User: The target is bacterial stage V sporulation protein G.

Target sequence: MQVTSVKVTKISGKGSFKGYAEVVLDNCFVVENIRIFERDGRFMLAFPSRKTKGGKFINVAHPINNETREMITEAVKKCC

Starting minibinder: GRKYREEIKIALETLIEIIDMGSVEIRQNALNMFAYLDELEEKNGYVEVDEDEEEDVEYILKNVAKLYKLVNQ

The predicted pose of the binder on its target:
Amino acid sequence: MQVTSVKVTKISGKGSFKGYAEVVLDNCFVVENIRIFERDGRFMLAFPSRKTKGGKFINVAHPINNETREMITEAVKKCC
Amino acid sequence: GRKYREEIKIALETLIEIIDMGSVEIRQNALNMFAYLDELEEKNGYVEVDEDEEEDVEYILKNVAKLYKLVNQ
């Protein structure tokens, strides 16, 4: 599985939050609303989720192993 | 207040970096909490949050404390 396209939409003036990413996997599947955070040389992606009652979260689409997470993170970072 | 939430965000950021080599699911949940606190700061600026948001912050603090104990074992 490969990241075949990245679109970054930067948002100005916010602390660690730098904007949104969209990634296309294998030219056929898009993951939208990935949030980009950067602080003190740390680059992090928050994959799409929604909050439920009581401060809990349900993940919408996210990597299930570190290798995939790192591959997507690197691809997005190169486009920043 | 705002300073308190900022300290929680910093703790989460540090934990996320350490958890990078651990469970992907635990790391994702820590990032969800970090992002929520960041969104509250954007929404409210330096104004206090409402009761429901305050309850969410308290829940997040409890989870941060649990994660901190886990990492420091």

All structures and effects here are computed, with each outcome decided by a predicted interface score rather than an experiment.

The first trial makes Gln28Arg and Asn32Lys in the binder. Gln28 hydrogen-bonds to the target's Phe47 backbone and Asn59, and Asn32 to its Ser49 and Asn59. What happens?

Reply: The variant is inferior by the score, so the starting design remains the parent sequence. No reliable binding arrangement emerges. Long, positive side chains may fit this polar patch poorly, though neither substitution is isolated.

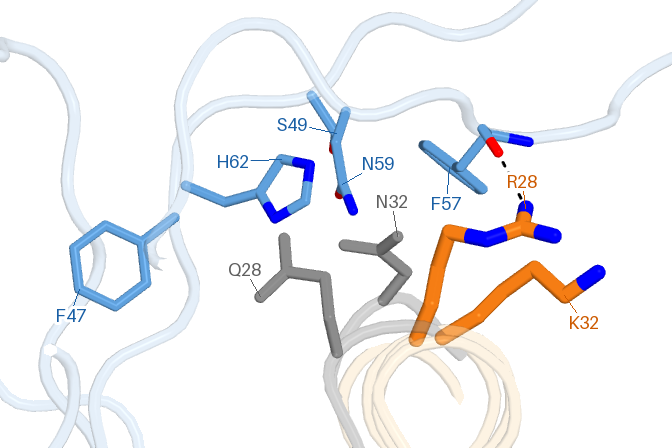
Asn32Lys and Gln28Arg (old side chains gray, new orange) near target Phe47, Ser49, Phe57, Asn59 and His62 (blue). In every panel, a dashed line is a polar contact in that particular model; the description keeps to bonds found in a majority of the models.

User: What about Asn32Pro with Tyr59Trp? Besides its hydrogen bonds, Asn32 touches target Phe57, while Tyr59 lies against target Gly55 and Lys56.

Reply: The score is about level, and the parent sequence stays. Trp59 keeps those neighbors, and Pro32 rests against target Ser49 and Phe57 without hydrogen bonds. Those bonds seem dispensable in this pairing.

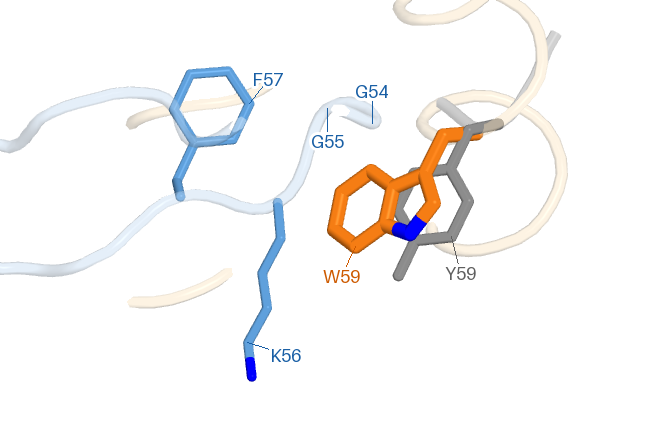
Tyr59Trp beside target Gly55, Lys56 and Phe57.

User: Next come Glu17Gln and Phe34Ala, where the old residues touch target Arg42 and Phe37, respectively.

Reply: They leave the score essentially unchanged and are not kept. Neither new residue holds a steady target contact. Binder Asp20 gains a salt bridge to target Arg42, which may compensate.

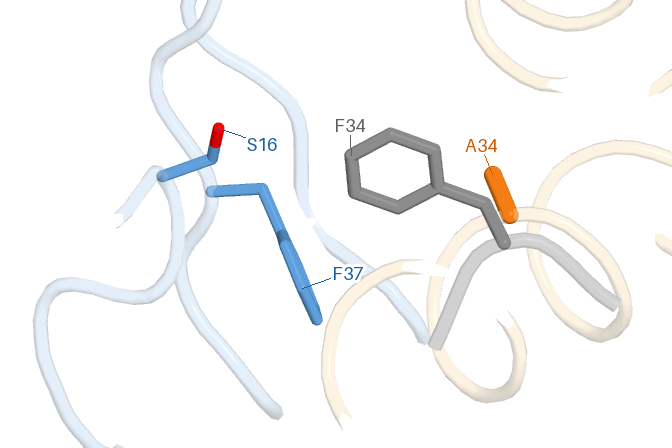
Phe34Ala near target Ser16 and Phe37.

User: Binder Glu13 forms a salt bridge with target Arg39 and touches Arg42. How does Glu13Asp fare?

Reply: It is far superior by the score and becomes the parent sequence. Asp13 keeps the bridge despite the target's negative Asp40 nearby. Binder Leu12 and Ile16 now meet target Arg39, and Ile16 also reaches Arg42. The shorter acid may let the first helix settle more snugly against these arginines.

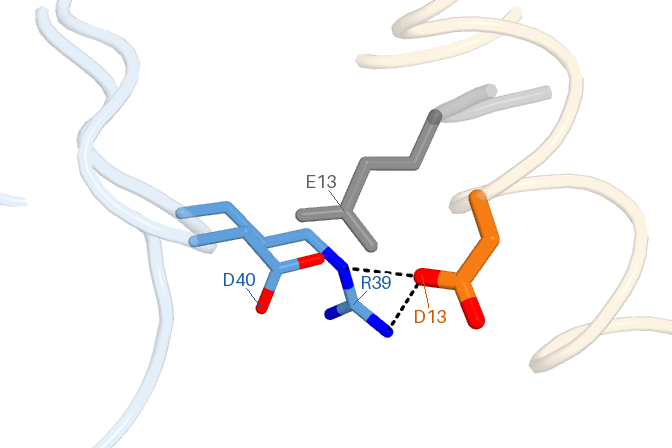
Glu13Asp near target Arg39 and Asp40, with the old binder overlaid on the new pose.

User: And Gly22Ile with Phe34Thr? Gly22, in a loop, grazes target Asn66, while Phe34 now nestles against target Phe37, Arg39 and Met44.

Reply: By the score this pair is far inferior, and it is dropped. The binder cannot be placed confidently. Isoleucine might strain a turn suited to glycine, or threonine might poorly replace the aromatic ring.

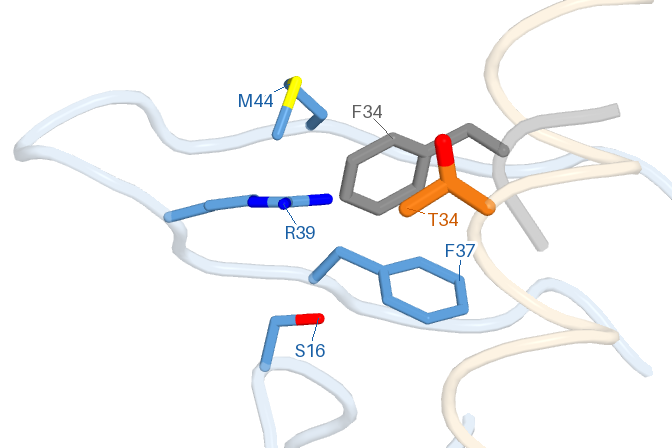
Phe34Thr near target Phe37, Arg39 and Met44.

User: Binder Asp20 pairs with target Arg42, and Val24 touches target Ile64, Asn65 and Asn66. What do Asp20Glu and Val24Asn do?

Reply: The result is superior by the score, and both enter the parent sequence. Glu20 keeps the salt bridge and also lies along Arg42. Asn24, early in the second helix, hydrogen-bonds to target Arg69 and the backbone of Pro63 and Ile64. Valine's side chain cannot make such bonds, which suggests a reason, although either substitution could contribute.

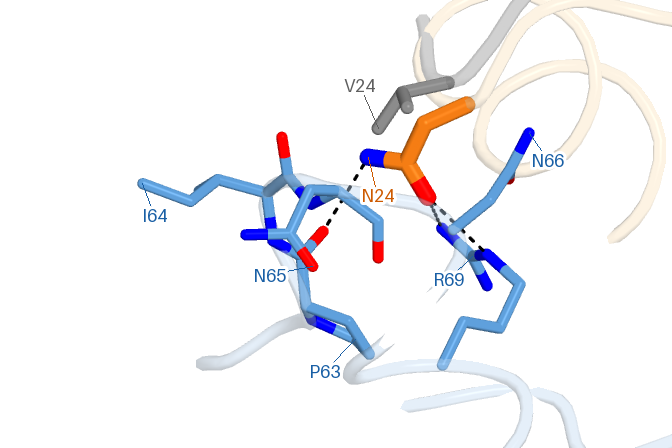
Val24Asn beside target Pro63, Ile64, Asn65, Asn66 and Arg69.

User: Asn32Asp puts an acid where the binder's amide bonds to target Ser49 and Asn59. What follows?

Reply: Aspartate is inferior by the score, so asparagine stays. Asp32 retains the Ser49 bond and contact with target Phe57 but loses the Asn59 bond. Adding charge while removing a hydrogen-bond donor probably suits this site poorly.

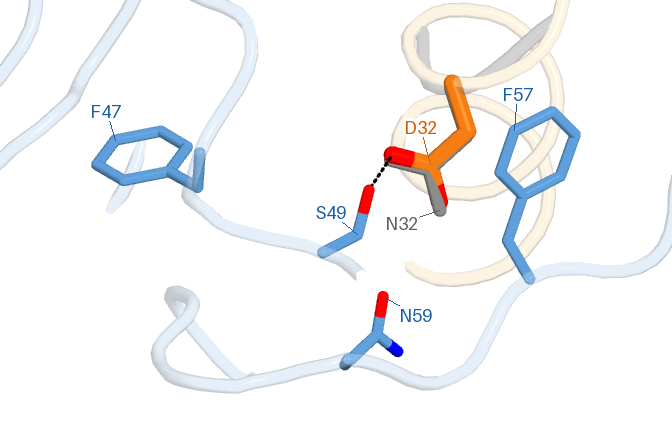
Asn32Asp among target Phe47, Ser49, Phe57 and Asn59.

User: How about Glu20Val, at the binder's salt bridge to target Arg42?

Reply: The two score comparably, and Glu20 is retained. Valine still touches Arg42 without pairing charges, so the bridge appears optional. This hints that Asn24 drove the earlier joint gain.

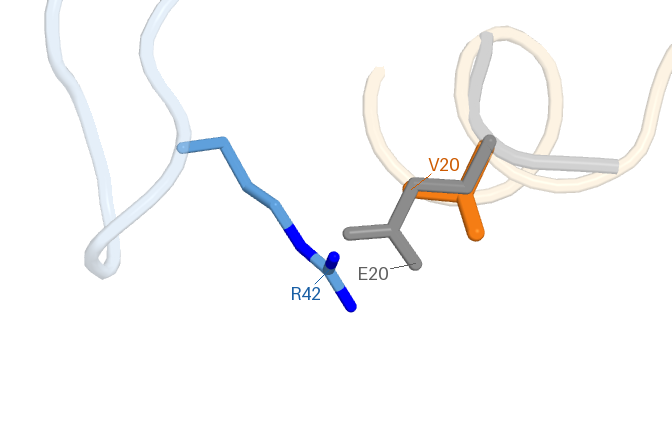
Glu20Val beside target Arg42.

User: The next trial combines Asn24Ile and Asn32Leu. Asn24 bonds to target Pro63, Ile64 and Arg69, and Asn32 to target Ser49 and Asn59.

Reply: This design is far inferior by the score and is set aside. Both replacements stay against the target but lose their hydrogen bonds, and binder Arg27 loses its salt bridge to target Glu70. Covering polar groups without bonding to them is a likely cost.

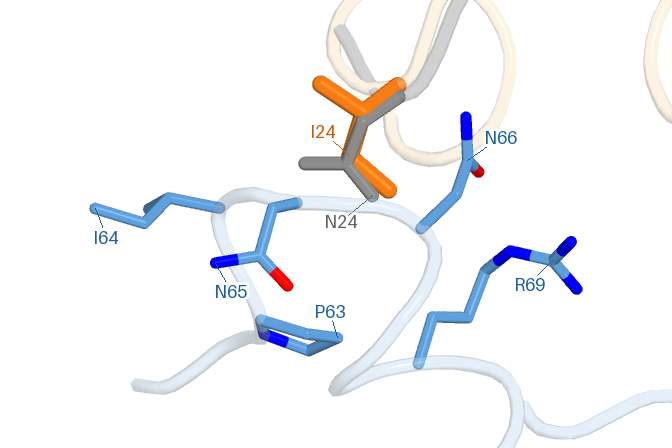
Asn24Ile near target Pro63, Ile64 and Arg69.

User: What of Lys9Val with Tyr36Phe? Lys9 only brushes target Arg39, while Tyr36 leans on target Lys51 and Phe57.

Reply: The score hardly moves, and the parent sequence stands. Val9 remains peripheral and Phe36 keeps the same partners, suggesting that the ring matters more than its hydroxyl.

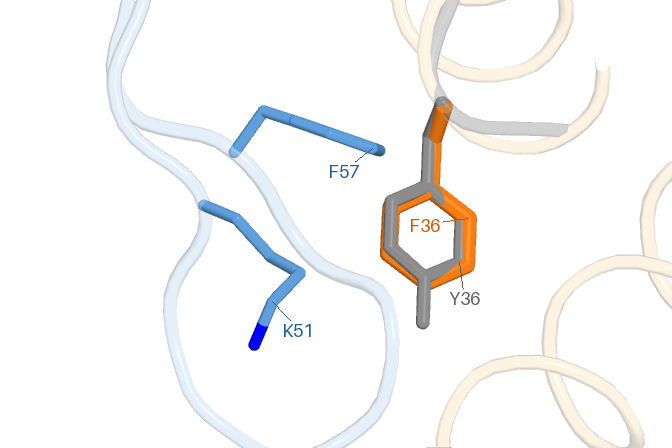
Tyr36Phe beside target Lys51 and Phe57.

User: Binder Arg27 bonds to target Asn66 and pairs with Glu70, while Asn32 links target Ser49 and Asn59. How do Arg27Leu and Asn32Ser compare?

Reply: Together they are far inferior by the score, and neither is carried forward. Leu27 merely touches target Arg69, and Ser32 bonds to Ser49 but not Asn59. Lost polar pairing at either site could be responsible.

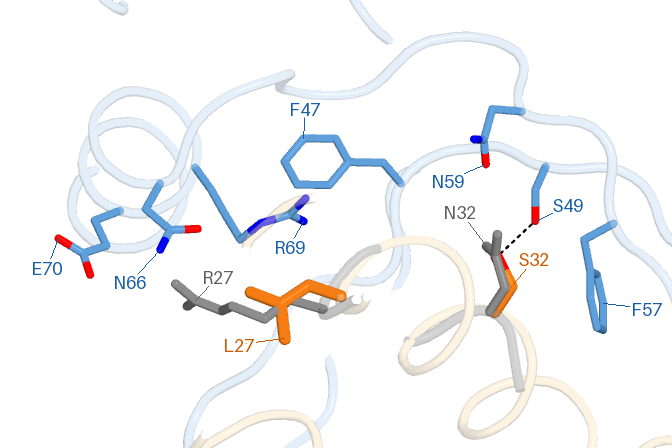
Asn32Ser and Arg27Leu with target Ser49, Asn59, Asn66, Arg69 and Glu70.

User: Then Phe34Val with Asp38Leu? Phe34 contacts target Phe37, Arg39 and Met44, and Asp38 bonds to target Ser16 and touches Phe37.

Reply: The score rates this far inferior, leaving the parent sequence in place. Leu38 touches target Ser16, Phe37 and Arg39, but Val34 has no lasting contact, and binder Asp13 loses its salt bridge. Since alanine at 34 was tolerated in an earlier background, ring loss alone may not explain this; branched valine also favors helices less.

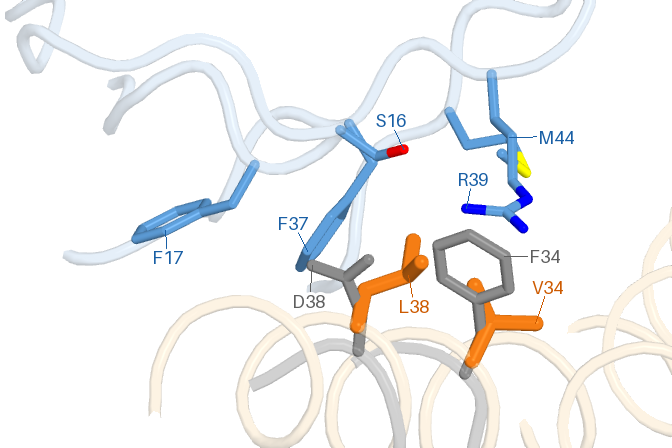
Asp38Leu and Phe34Val near target Ser16, Phe37, Arg39 and Met44.

User: Binder Leu12 rests against target Arg39. What does Leu12Met change?

Reply: Very little by the score, so leucine stays. Methionine also meets Arg39, and either nonpolar side chain seems adequate.

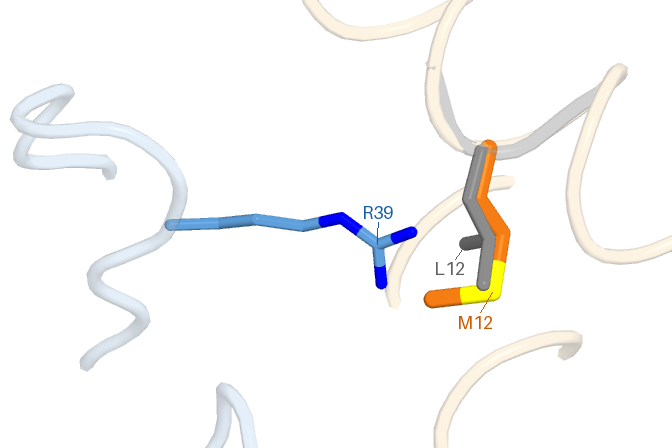
Leu12Met beside target Arg39.

User: Now Asn24Phe and Asp56Gln. Asn24 bonds to target Pro63, Ile64 and Arg69. Asp56, in the third helix, pairs with target Lys51 and bonds to the Gly54 and Gly55 backbone.

Reply: The combination is far inferior by the score and is discarded. Phe24 touches the target loop without hydrogen bonds, while Gln56 keeps the Gly55 bond but loses the Gly54 bond and the salt bridge. Either residue's losses could matter.

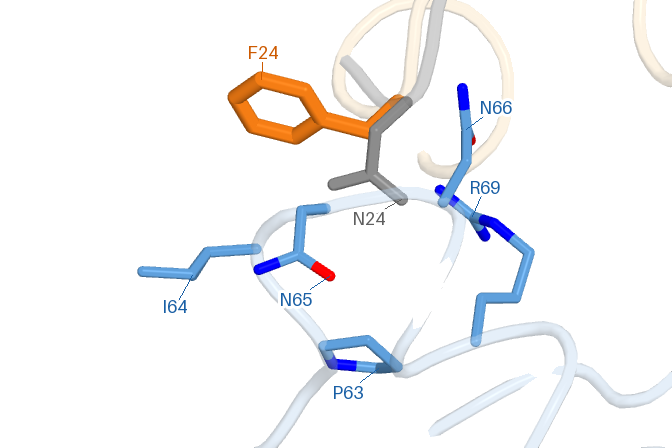
Asn24Phe near target Ile64, Asn65 and Asn66.

User: And Asn24Ser alone, facing the same target Pro63, Ile64 and Arg69?

Reply: It roughly ties with the parent sequence, which is kept. Ser24 bonds to target Arg69 and the backbone of Pro63 and Asn65. A small hydrogen-bonding side chain seems to be what this site favors.

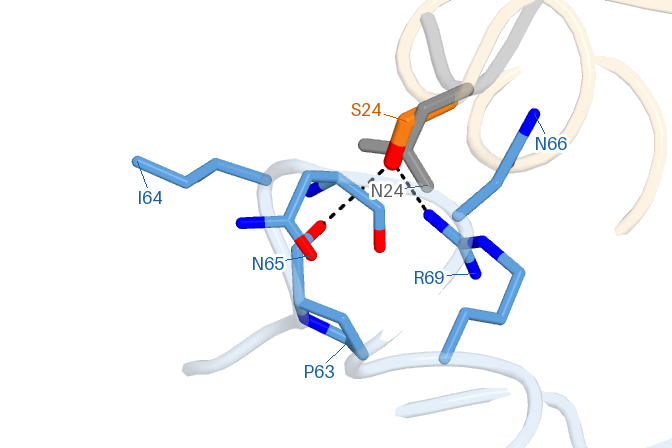
Asn24Ser beside target Pro63, Asn65 and Arg69.

User: What about Met33Tyr with Gly45Pro? Met33 skims target Phe57, and Gly45 sits in a binder loop without steady target contact.

Reply: This pair is superior by the score and joins the parent sequence. Tyr33 settles against Phe57, while Pro45 still has no regular partner. Aromatic packing or a stiffer loop could help, and the trial cannot separate them.

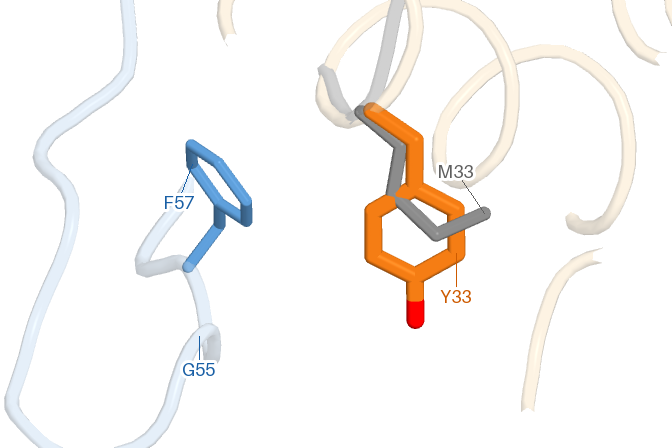
Met33Tyr near target Gly55 and Phe57.

User: Which design is best overall, and what does this target want?

Reply: The best carries Glu13Asp, Asp20Glu, Val24Asn, Met33Tyr and Gly45Pro. It is far superior to the start by the score, with a confidently predicted interface.

Its sequence is: GRKYREEIKIALDTLIEIIEMGSNEIRQNALNYFAYLDELEEKNPYVEVDEDEEEDVEYILKNVAKLYKLVNQ

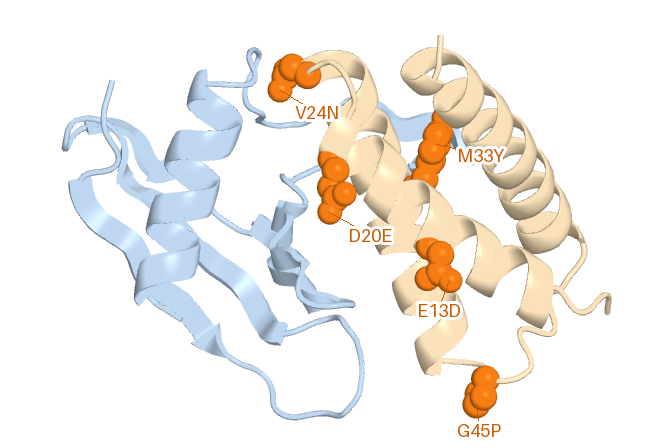
The final complex, with target pale blue, binder pale orange and side chains differing from the start as orange spheres.

The predictions favor a short acid at binder position 13 facing target Arg39, with nonpolar neighbors at 12 and 16. They favor asparagine or serine at 24, against the target's Pro63 loop, and asparagine at 32, between target Ser49 and Asn59.

Paired substitutions give less certain support to binder Arg27 opposite target Glu70, Asp56 opposite target Lys51, and aromatic rings at 33 and 34 against target Phe57 and Phe37. Binder positions 9, 12, 20 and 36 tolerate the alternatives tried.

The predictions disfavor aspartate at 32. Judging only from combinations, they also argue against bulky hydrophobic residues at 24, long positive residues at 28 and 32, and valine or threonine at 34.